User: How can a nanobody grip a surface where hydrophobic side chains lie among charged and polar ones, across both strand and helix? The target is the archaeal addiction module toxin RelE.

Target sequence: MYEVFTANSKTEKRLNEYLNQRKDIKDKLNRLREKPYKSNGAHRLHGRLAGKWACWLGSNIRSIYVINEEKKQVIIQAVGTHKIY

Starting nanobody: QVQLVETGGGLVQPGGSLRLSCTASGFTPVDVDDNWVRQAPGKGLEWLSSINLFDDSTLYADSVKGRFTISRDNAKNTLYLQMNSLQPDDTAVYFCAKARSPRSIGGPSYWGQGTQVTVSS

Predicted structure:
């Protein structure tokens, strides 16, 4: 099981606001902790975002993250309702 | 990944005041509240206060209500505990912790190293 973190205070604040407004976000975060390569429509990004992943955390809410497999960590780089990459 | 560092402990006379700080660095875990916890000599952990991640609402243990105040400065990634009217029974190591539930000290959580507070004449 992976531990999930945010990379910066802007992402932390935005994610906390979504968690307060949306009950489905918590379930999506738990799926990300379990299977960060497969859950929530997870897919690799390419080009300037190569090495990063994207998934859905709720309807209209997307996240971009990196996975540290050695430490079993997921680091959310950005989250939002608009295209964030 | 997150590192929590408490500062502001020390020796204070009864009736005195101290302000503890807890500075967070590194990546912050998701879906957590901020907490203060203490451990007096020869005793177990005692939860003191929490501040809610959503609305900044606060909770206090009865033992410190009215004397201690939790606050947070998000711009500085710093959690505070203002402690007034300190008595010898407040002597302990004080820890900040990030945990998914308020008052939860047994589940997934991240702790600082603690700062010693000694209240003595």
């Amino acid at each position: 099981m992976y531990e999930v973190f945010t990379a910066n205070s802007k992402t932390e604040k935005r994610l906390n606001e979504y968690l307060n407004q949306r009950k489905d976000i918590k379930d999506k975060l738990n799926r990300l902790r379990e299977k960060p390569y497969k859950s929530n429509g997870a897919h690799r990004l390419h080009g300037r975002l190569a090495g990063k992943w994207a998934c859905w955390l709720g309807s209209n809410i997307r996240s971009i993250y990196v996975i540290n497999e050695e430490k079993k960590q997921v680091i959310i780089q950005a989250v939002g309702t608009h295209k964030i990459y | 990944q997150v590192q929590l560092v408490e500062t502001g402990g020390g020796l204070v006379q009864p009736g005195g005041s101290l302000r503890l700080s807890c500075t967070a660095s590194g990546f912050t875990p998701v879906d957590v509240d901020d907490n203060w916890v203490r451990q007096a000599p020869g005793k177990g952990l005692e939860w003191l206060s929490s501040i809610n991640l959503f609305d900044d609402s606060t909770l206090y243990a009865d033992s410190v209500k009215g004397r201690f105040t939790i606050s947070r400065d998000n711009a500085k990634n710093t959690l505070y505990l203002q402690m007034n009217s300190l008595q010898p029974d407040d002597t302990a190591v004080y820890f900040c912790a990030k945990a998914r539930s308020p008052r939860s000290i047994g589940g997934p959580s991240y702790w600082g190293q603690g700062t010693q507070v000694t209240v003595s004449s």

Expert: It has to cover the nonpolar patches while finding partners for the polar groups it takes away from water. All structures and effects here are computed rather than measured, each effect coming from a comparison of predicted interfaces. Every design is made from and compared with the template, the best design so far. Numbering runs sequentially along each chain and follows no antibody scheme.

User: What happens with D to W at position 31 in CDR1, plus F to N at position 54 in CDR2?

Expert: Predicted affinity falls. One loop trades a charge for a large ring while the other loses a ring, but neither this design nor the start has a reliable pose, so contacts cannot explain the result.

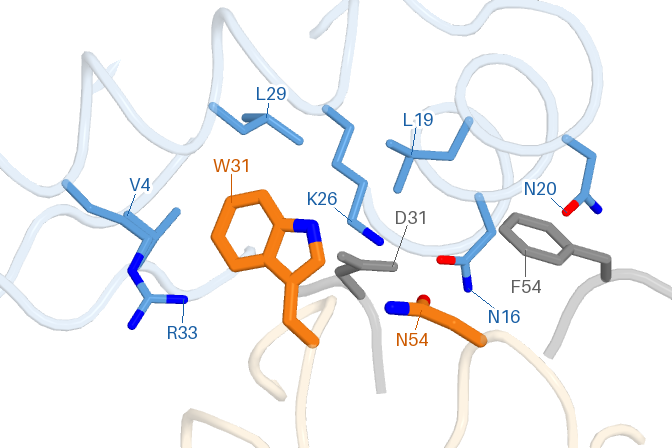
D to W at position 31 and F to N at position 54 near target N16, L19 and K26, with old side chains gray, new ones orange and target residues blue. In every panel, a dashed line is a polar contact in that particular model; the text follows the consensus of the predictions, so the two can differ.

User: And F to V at position 27 with T to S at position 28?

Expert: The calculation disfavors the pair. Both CDR1 side chains shrink, and the binder's placement remains too uncertain to say what that costs.

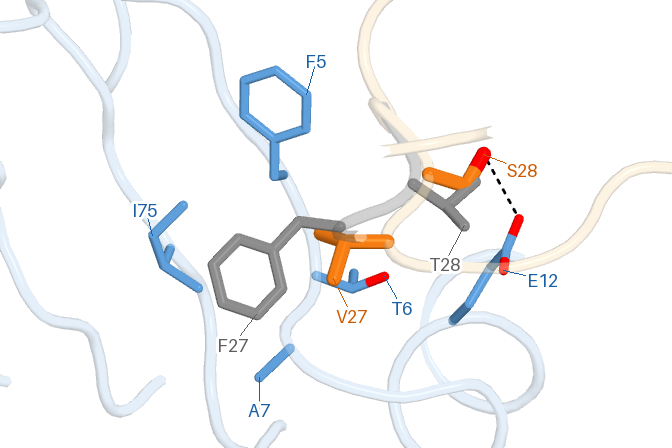
F to V at position 27 and T to S at position 28, beside target F5, T6 and E12.

User: What about F to I at position 27 alone?

Expert: The modelled interaction gets weaker. Isoleucine keeps the hydrophobic character without the flat ring, though no dependable pose shows whether shape is the reason.

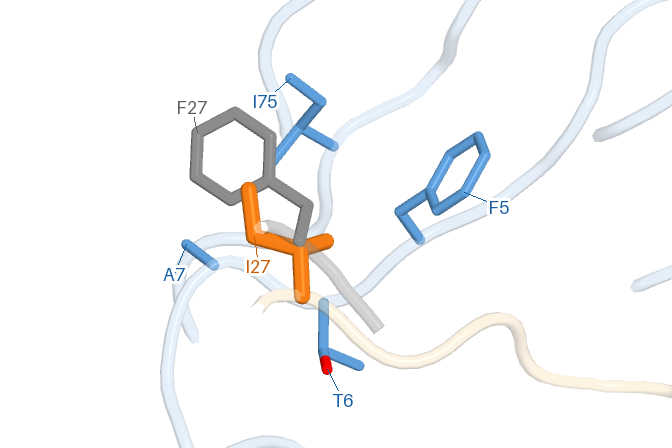
F to I at position 27, with target F5, A7 and I75.

User: How does P to N at position 29 fare?

Expert: It is predicted to be deleterious. Losing proline may loosen CDR1, an inference from chemistry alone because the docking is still unresolved.

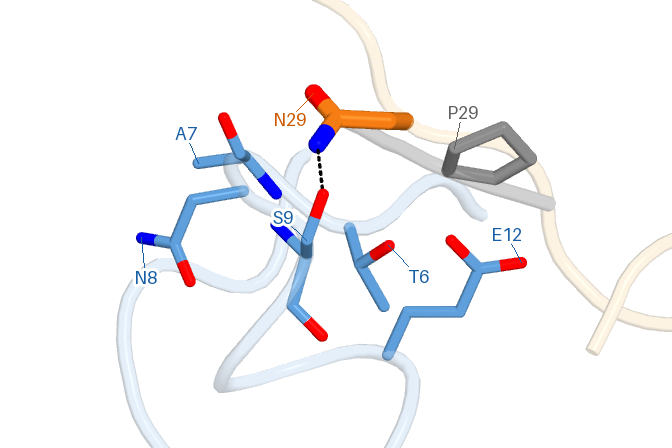
P to N at position 29 near target T6, N8 and E12, with the old binder laid onto the new pose.

User: Take F to L at position 27 with R to L at position 100.

Expert: Predicted affinity drops. CDR1 loses a ring and CDR3 a positive charge, with no trustworthy contacts to show which matters.

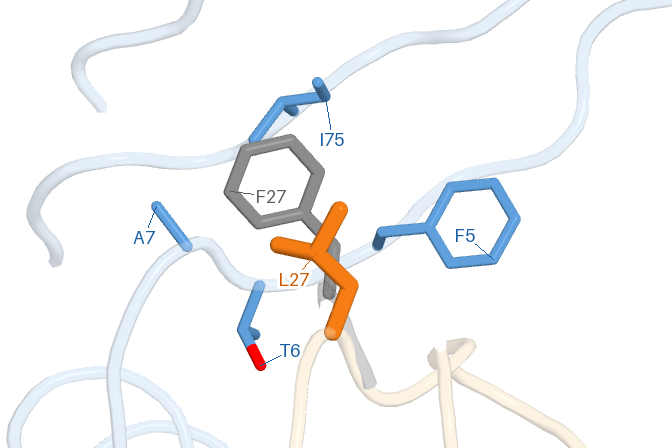
F to L at position 27, near target F5, A7 and I75.

User: And R to K at position 100?

Expert: This is disfavored too. The charge survives, so arginine's reach or hydrogen-bonding capacity may count, but the pose is too doubtful to tell.

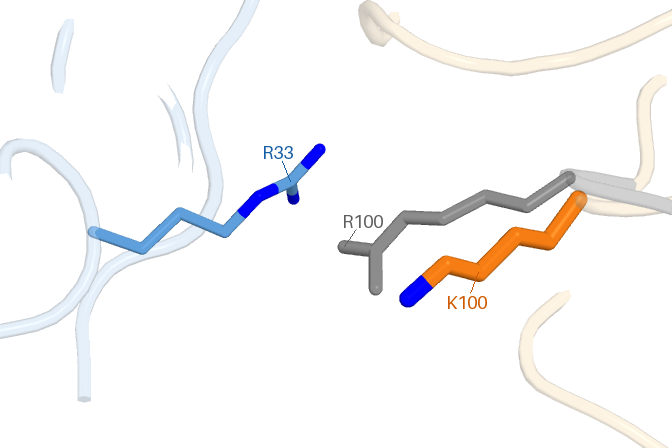
R to K at position 100, with target R33.

User: What does P to K at position 108 do?

Expert: Predicted affinity rises. The binder now adopts a credible pose, with K108 of CDR3 lying against E3 on a target strand. A flexible, positive side chain plausibly suits that acid better than proline's short, neutral ring. This design becomes the template.

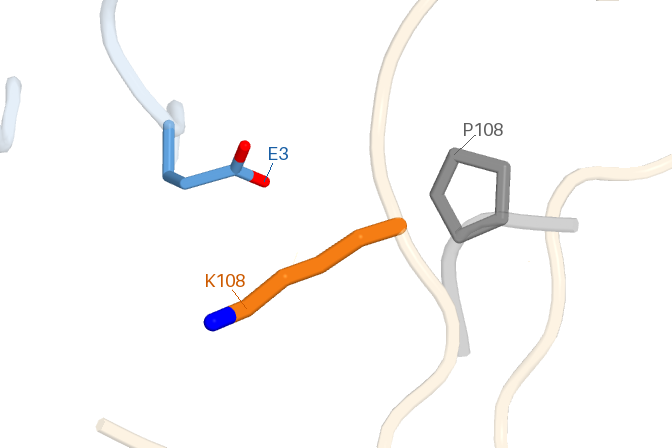
P to K at position 108, beside target E3.

User: How about L to E at position 53 with S to N at position 104?

Expert: Together they weaken the modelled interaction. In the template, L53 of CDR2 rests on target N16 and S104 of CDR3 grazes target K26. The new design cannot be placed reliably, and the two effects cannot be separated.

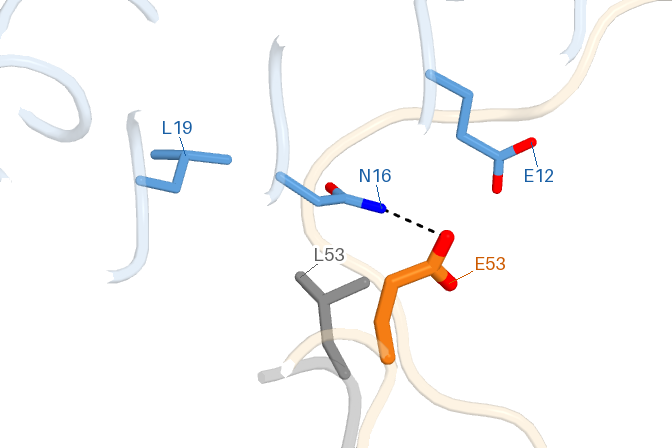
L to E at position 53, with target E12, N16 and L19.

User: And T to W at position 28 with S to Q at position 104?

Expert: Predicted affinity falls sharply. Binder T28 hydrogen-bonds to target T6, backbone to backbone, and leans on target E12, whereas the variant has no clear pose. Tryptophan might disturb that pairing, but the glutamine could also contribute.

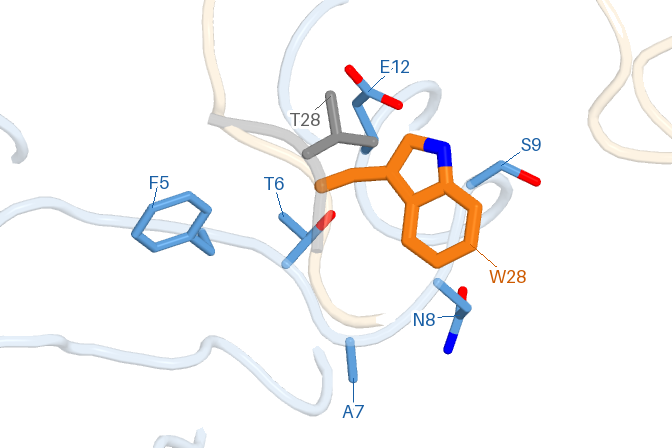
T to W at position 28, near target T6, N8 and E12.

User: What follows from K to L at position 108?

Expert: The calculation strongly disfavors it. A defined pose is lost along with the lysine that meets target E3. Leucine offers hydrocarbon without a charge, which suggests that lysine's amino group is the valuable part.

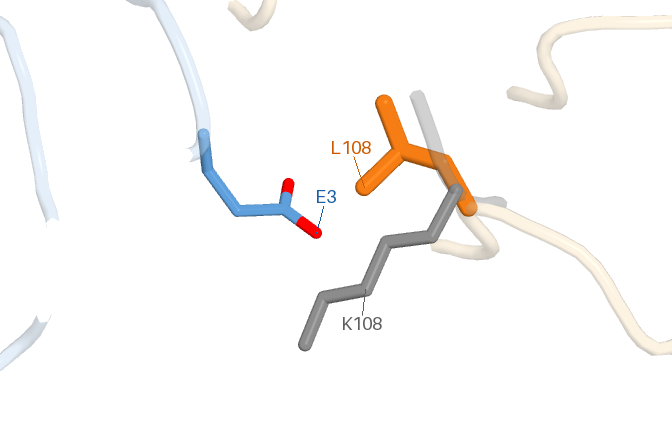
K to L at position 108, with target E3.

User: What about F to G at position 54?

Expert: The modelled interaction gets much stronger. Binder F54 sits against L19 and N20 on a target helix, while G54 only brushes target N16 and N20. Elsewhere, binder R100 gains a hydrogen bond to target N30. Removing the ring, or freeing the backbone, may let the whole binder settle better despite less local contact. G54 joins K108 in the template.

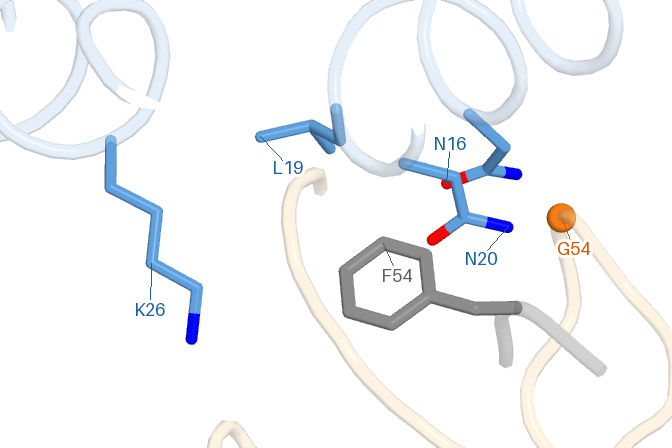
F to G at position 54, near target N16, L19 and N20.

User: And D to G at position 56?

Expert: It is predicted to be roughly neutral. Neither residue keeps a consistent target contact from this CDR2 position. Binder Q1 loses a hydrogen bond to target Q73 at little apparent cost, and the template retains D56.

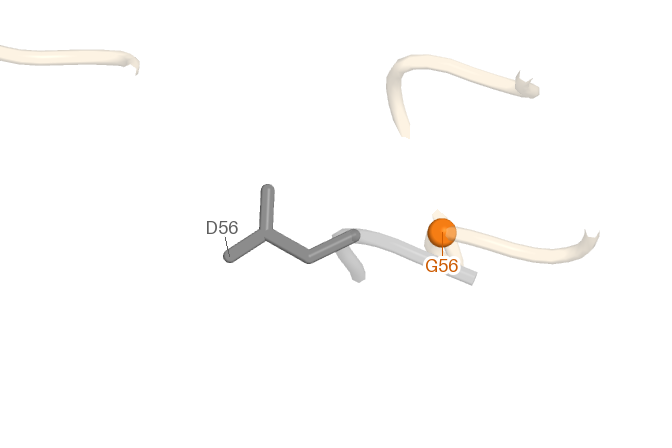
D to G at position 56, with no target residue close enough to draw.

User: How does P to I at position 29 turn out?

Expert: Predicted affinity falls steeply. Binder P29 nestles against target F5, and with isoleucine the placement becomes uncertain. Since polar asparagine is also disfavored here, proline's ring shape and backbone restraint probably matter beyond simple hydrophobicity.

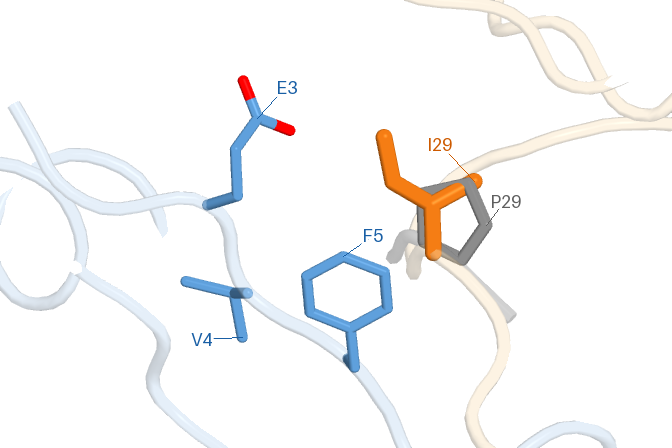
P to I at position 29, beside target E3, V4 and F5.

User: Consider F to I at position 27 with L to Q at position 53.

Expert: The combination is predicted to be deleterious. Binder I27 still meets target F5 and I75 but loses A7, and binder Q1 lets go of target F5 and Q73. Binder Q53 hydrogen-bonds to target N16, which leucine only skims, and binder D31 gains a salt bridge with target R33. These polar gains apparently do not cover the losses.

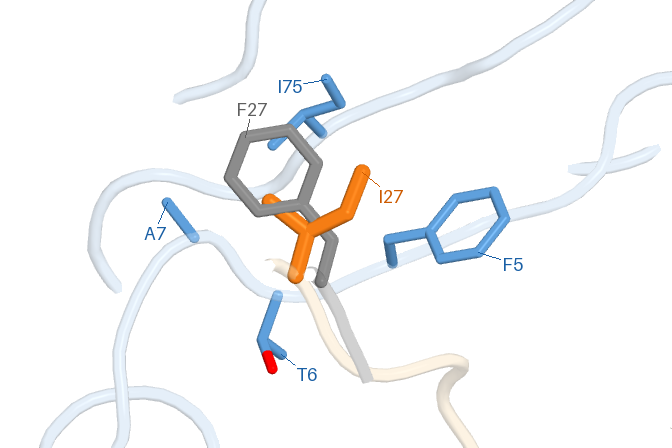
F to I at position 27, among target F5, T6, A7 and I75.

User: What of L to Y at position 53 with G to P at position 54?

Expert: The modelled interaction becomes much weaker. Binder Y53 presses on target N16 and binder P54 on target L19 and N20, where the template makes only light contact. CDR3 changes partners too: R100 leaves target N30 for a salt bridge with target E3, K108 loses its own bridge to that acid, and I105 meets target N30 and E34. A bulkier, stiffer CDR2 may shift the binder's seating.

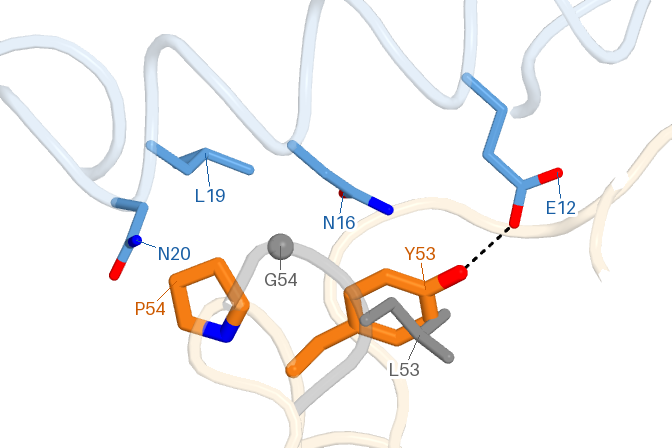
L to Y at position 53 and G to P at position 54, with target N16, L19 and N20.

User: And T to I at position 28?

Expert: Predicted affinity declines. Isoleucine preserves the hydrogen bonding to target T6 and the contact with target E12, so local contacts do not explain it. The visible loss is in another loop, where binder R100 no longer bonds to target N30.

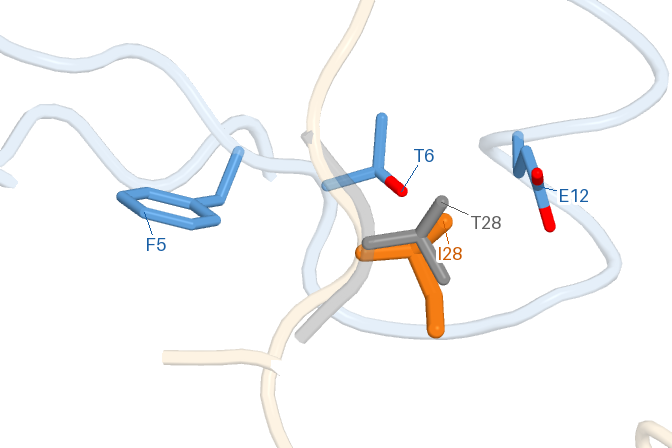
T to I at position 28, near target F5, T6 and E12.

User: What does L to Y at position 53 do alone?

Expert: It is disfavored by the calculation. The ring lies on target L19 in place of leucine's glancing contacts with target E12 and N16. Binder D31 switches its salt bridge from target K26 to R33, and binder R100 loses target N30. The penalty is smaller than with proline at position 54 as well, implying that proline adds harm in that pair.

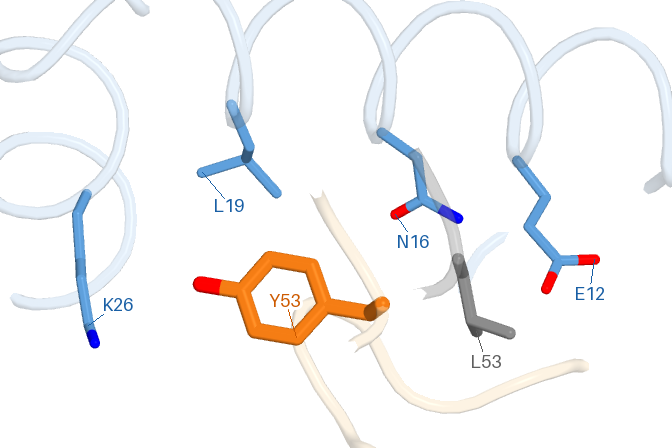
L to Y at position 53, with target E12, N16, L19 and K26.

User: How about T to D at position 28?

Expert: It is predicted to be highly deleterious. The pose in which binder T28 pairs with target T6 gives way to an uncertain one. Aspartate would put a negative charge beside target E12, making repulsion a reasonable inference.

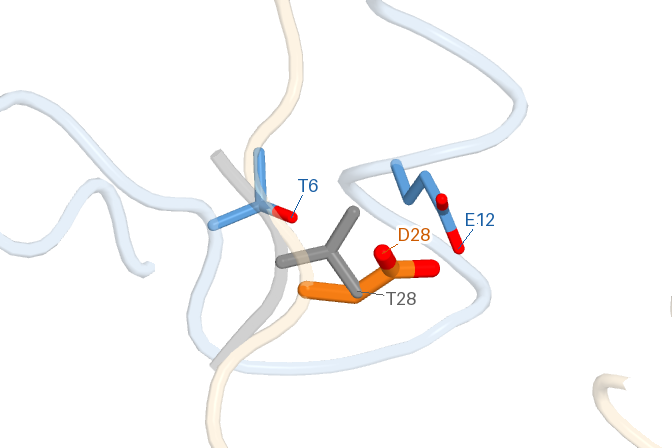
T to D at position 28 near target T6 and E12, with the variant laid onto the earlier design's pose.

User: And F to T at position 27 with T to Y at position 28?

Expert: The calculation favors this pair, and both replacements enter the template. Binder T27 keeps target F5 and I75 but gives up A7. Binder Y28 retains the backbone-to-backbone bond to target T6, though not threonine's other bond there, and spreads across target A7, N8, S9 and E12.

Elsewhere, binder L53 settles onto target E12, and binder D56 and K98 form salt bridges with target K13 and E12, respectively. Binder Q1 loses its hydrogen bond to target Q73, binder V30 its backbone bond to target V4, and binder D31 its packing against target K26. A smaller neighbor may make room for tyrosine, but neither replacement is tested alone.

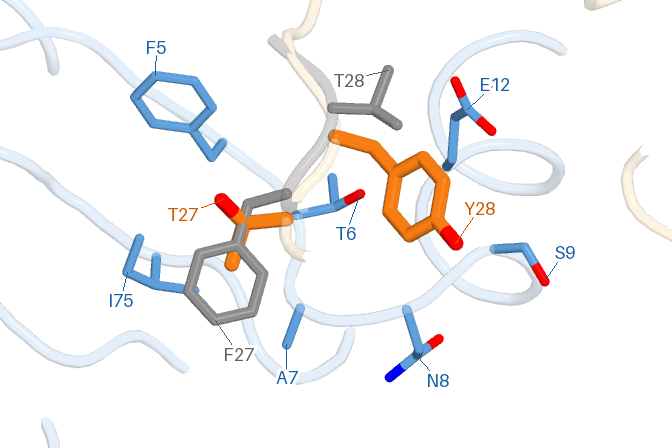
F to T at position 27 and T to Y at position 28, with target F5, T6, A7, N8, S9, E12 and I75.

User: Which design ranks highest overall?

Expert: The one carrying T27, Y28, G54 and K108. Its predicted affinity is far above that of the start, and its interface is modelled with confidence.

Its sequence: QVQLVETGGGLVQPGGSLRLSCTASGTYPVDVDDNWVRQAPGKGLEWLSSINLGDDSTLYADSVKGRFTISRDNAKNTLYLQMNSLQPDDTAVYFCAKARSPRSIGGKSYWGQGTQVTVSS

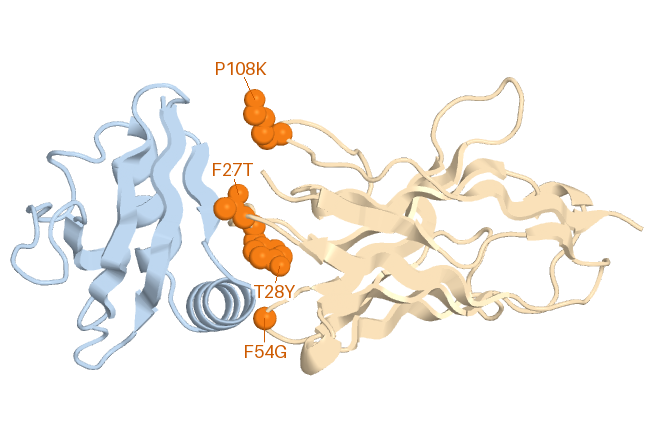
The whole final complex, with the target pale blue, the binder pale orange and side chains that differ from the start as orange spheres.

User: So what does this target want from a binder?

Expert: The predictions favor a CDR1 fitted closely along the target's strand. Binder position 28 pairs with the backbone of target T6, P29 rests on target F5, and V30 covers target V4, F5 and L15. Threonine at position 27 and tyrosine at 28 are favored as a pair, and position 29 prefers proline.

Around that center, they favor complementary polar groups. Target E3 takes a salt bridge from binder K108 and a hydrogen bond from binder Y110, while binder K98 and D56 answer target E12 and K13. Of these, only K108 has its value supported by single replacements. Against the target helix, the preference is for leucine at binder position 53 and glycine at 54, with binder N52 hydrogen-bonding to target N20.

The predictions argue against an acid at binder position 28, replacing P29, tyrosine at 53, a bulky or rigid residue at 54, and removing the positive charge at 108.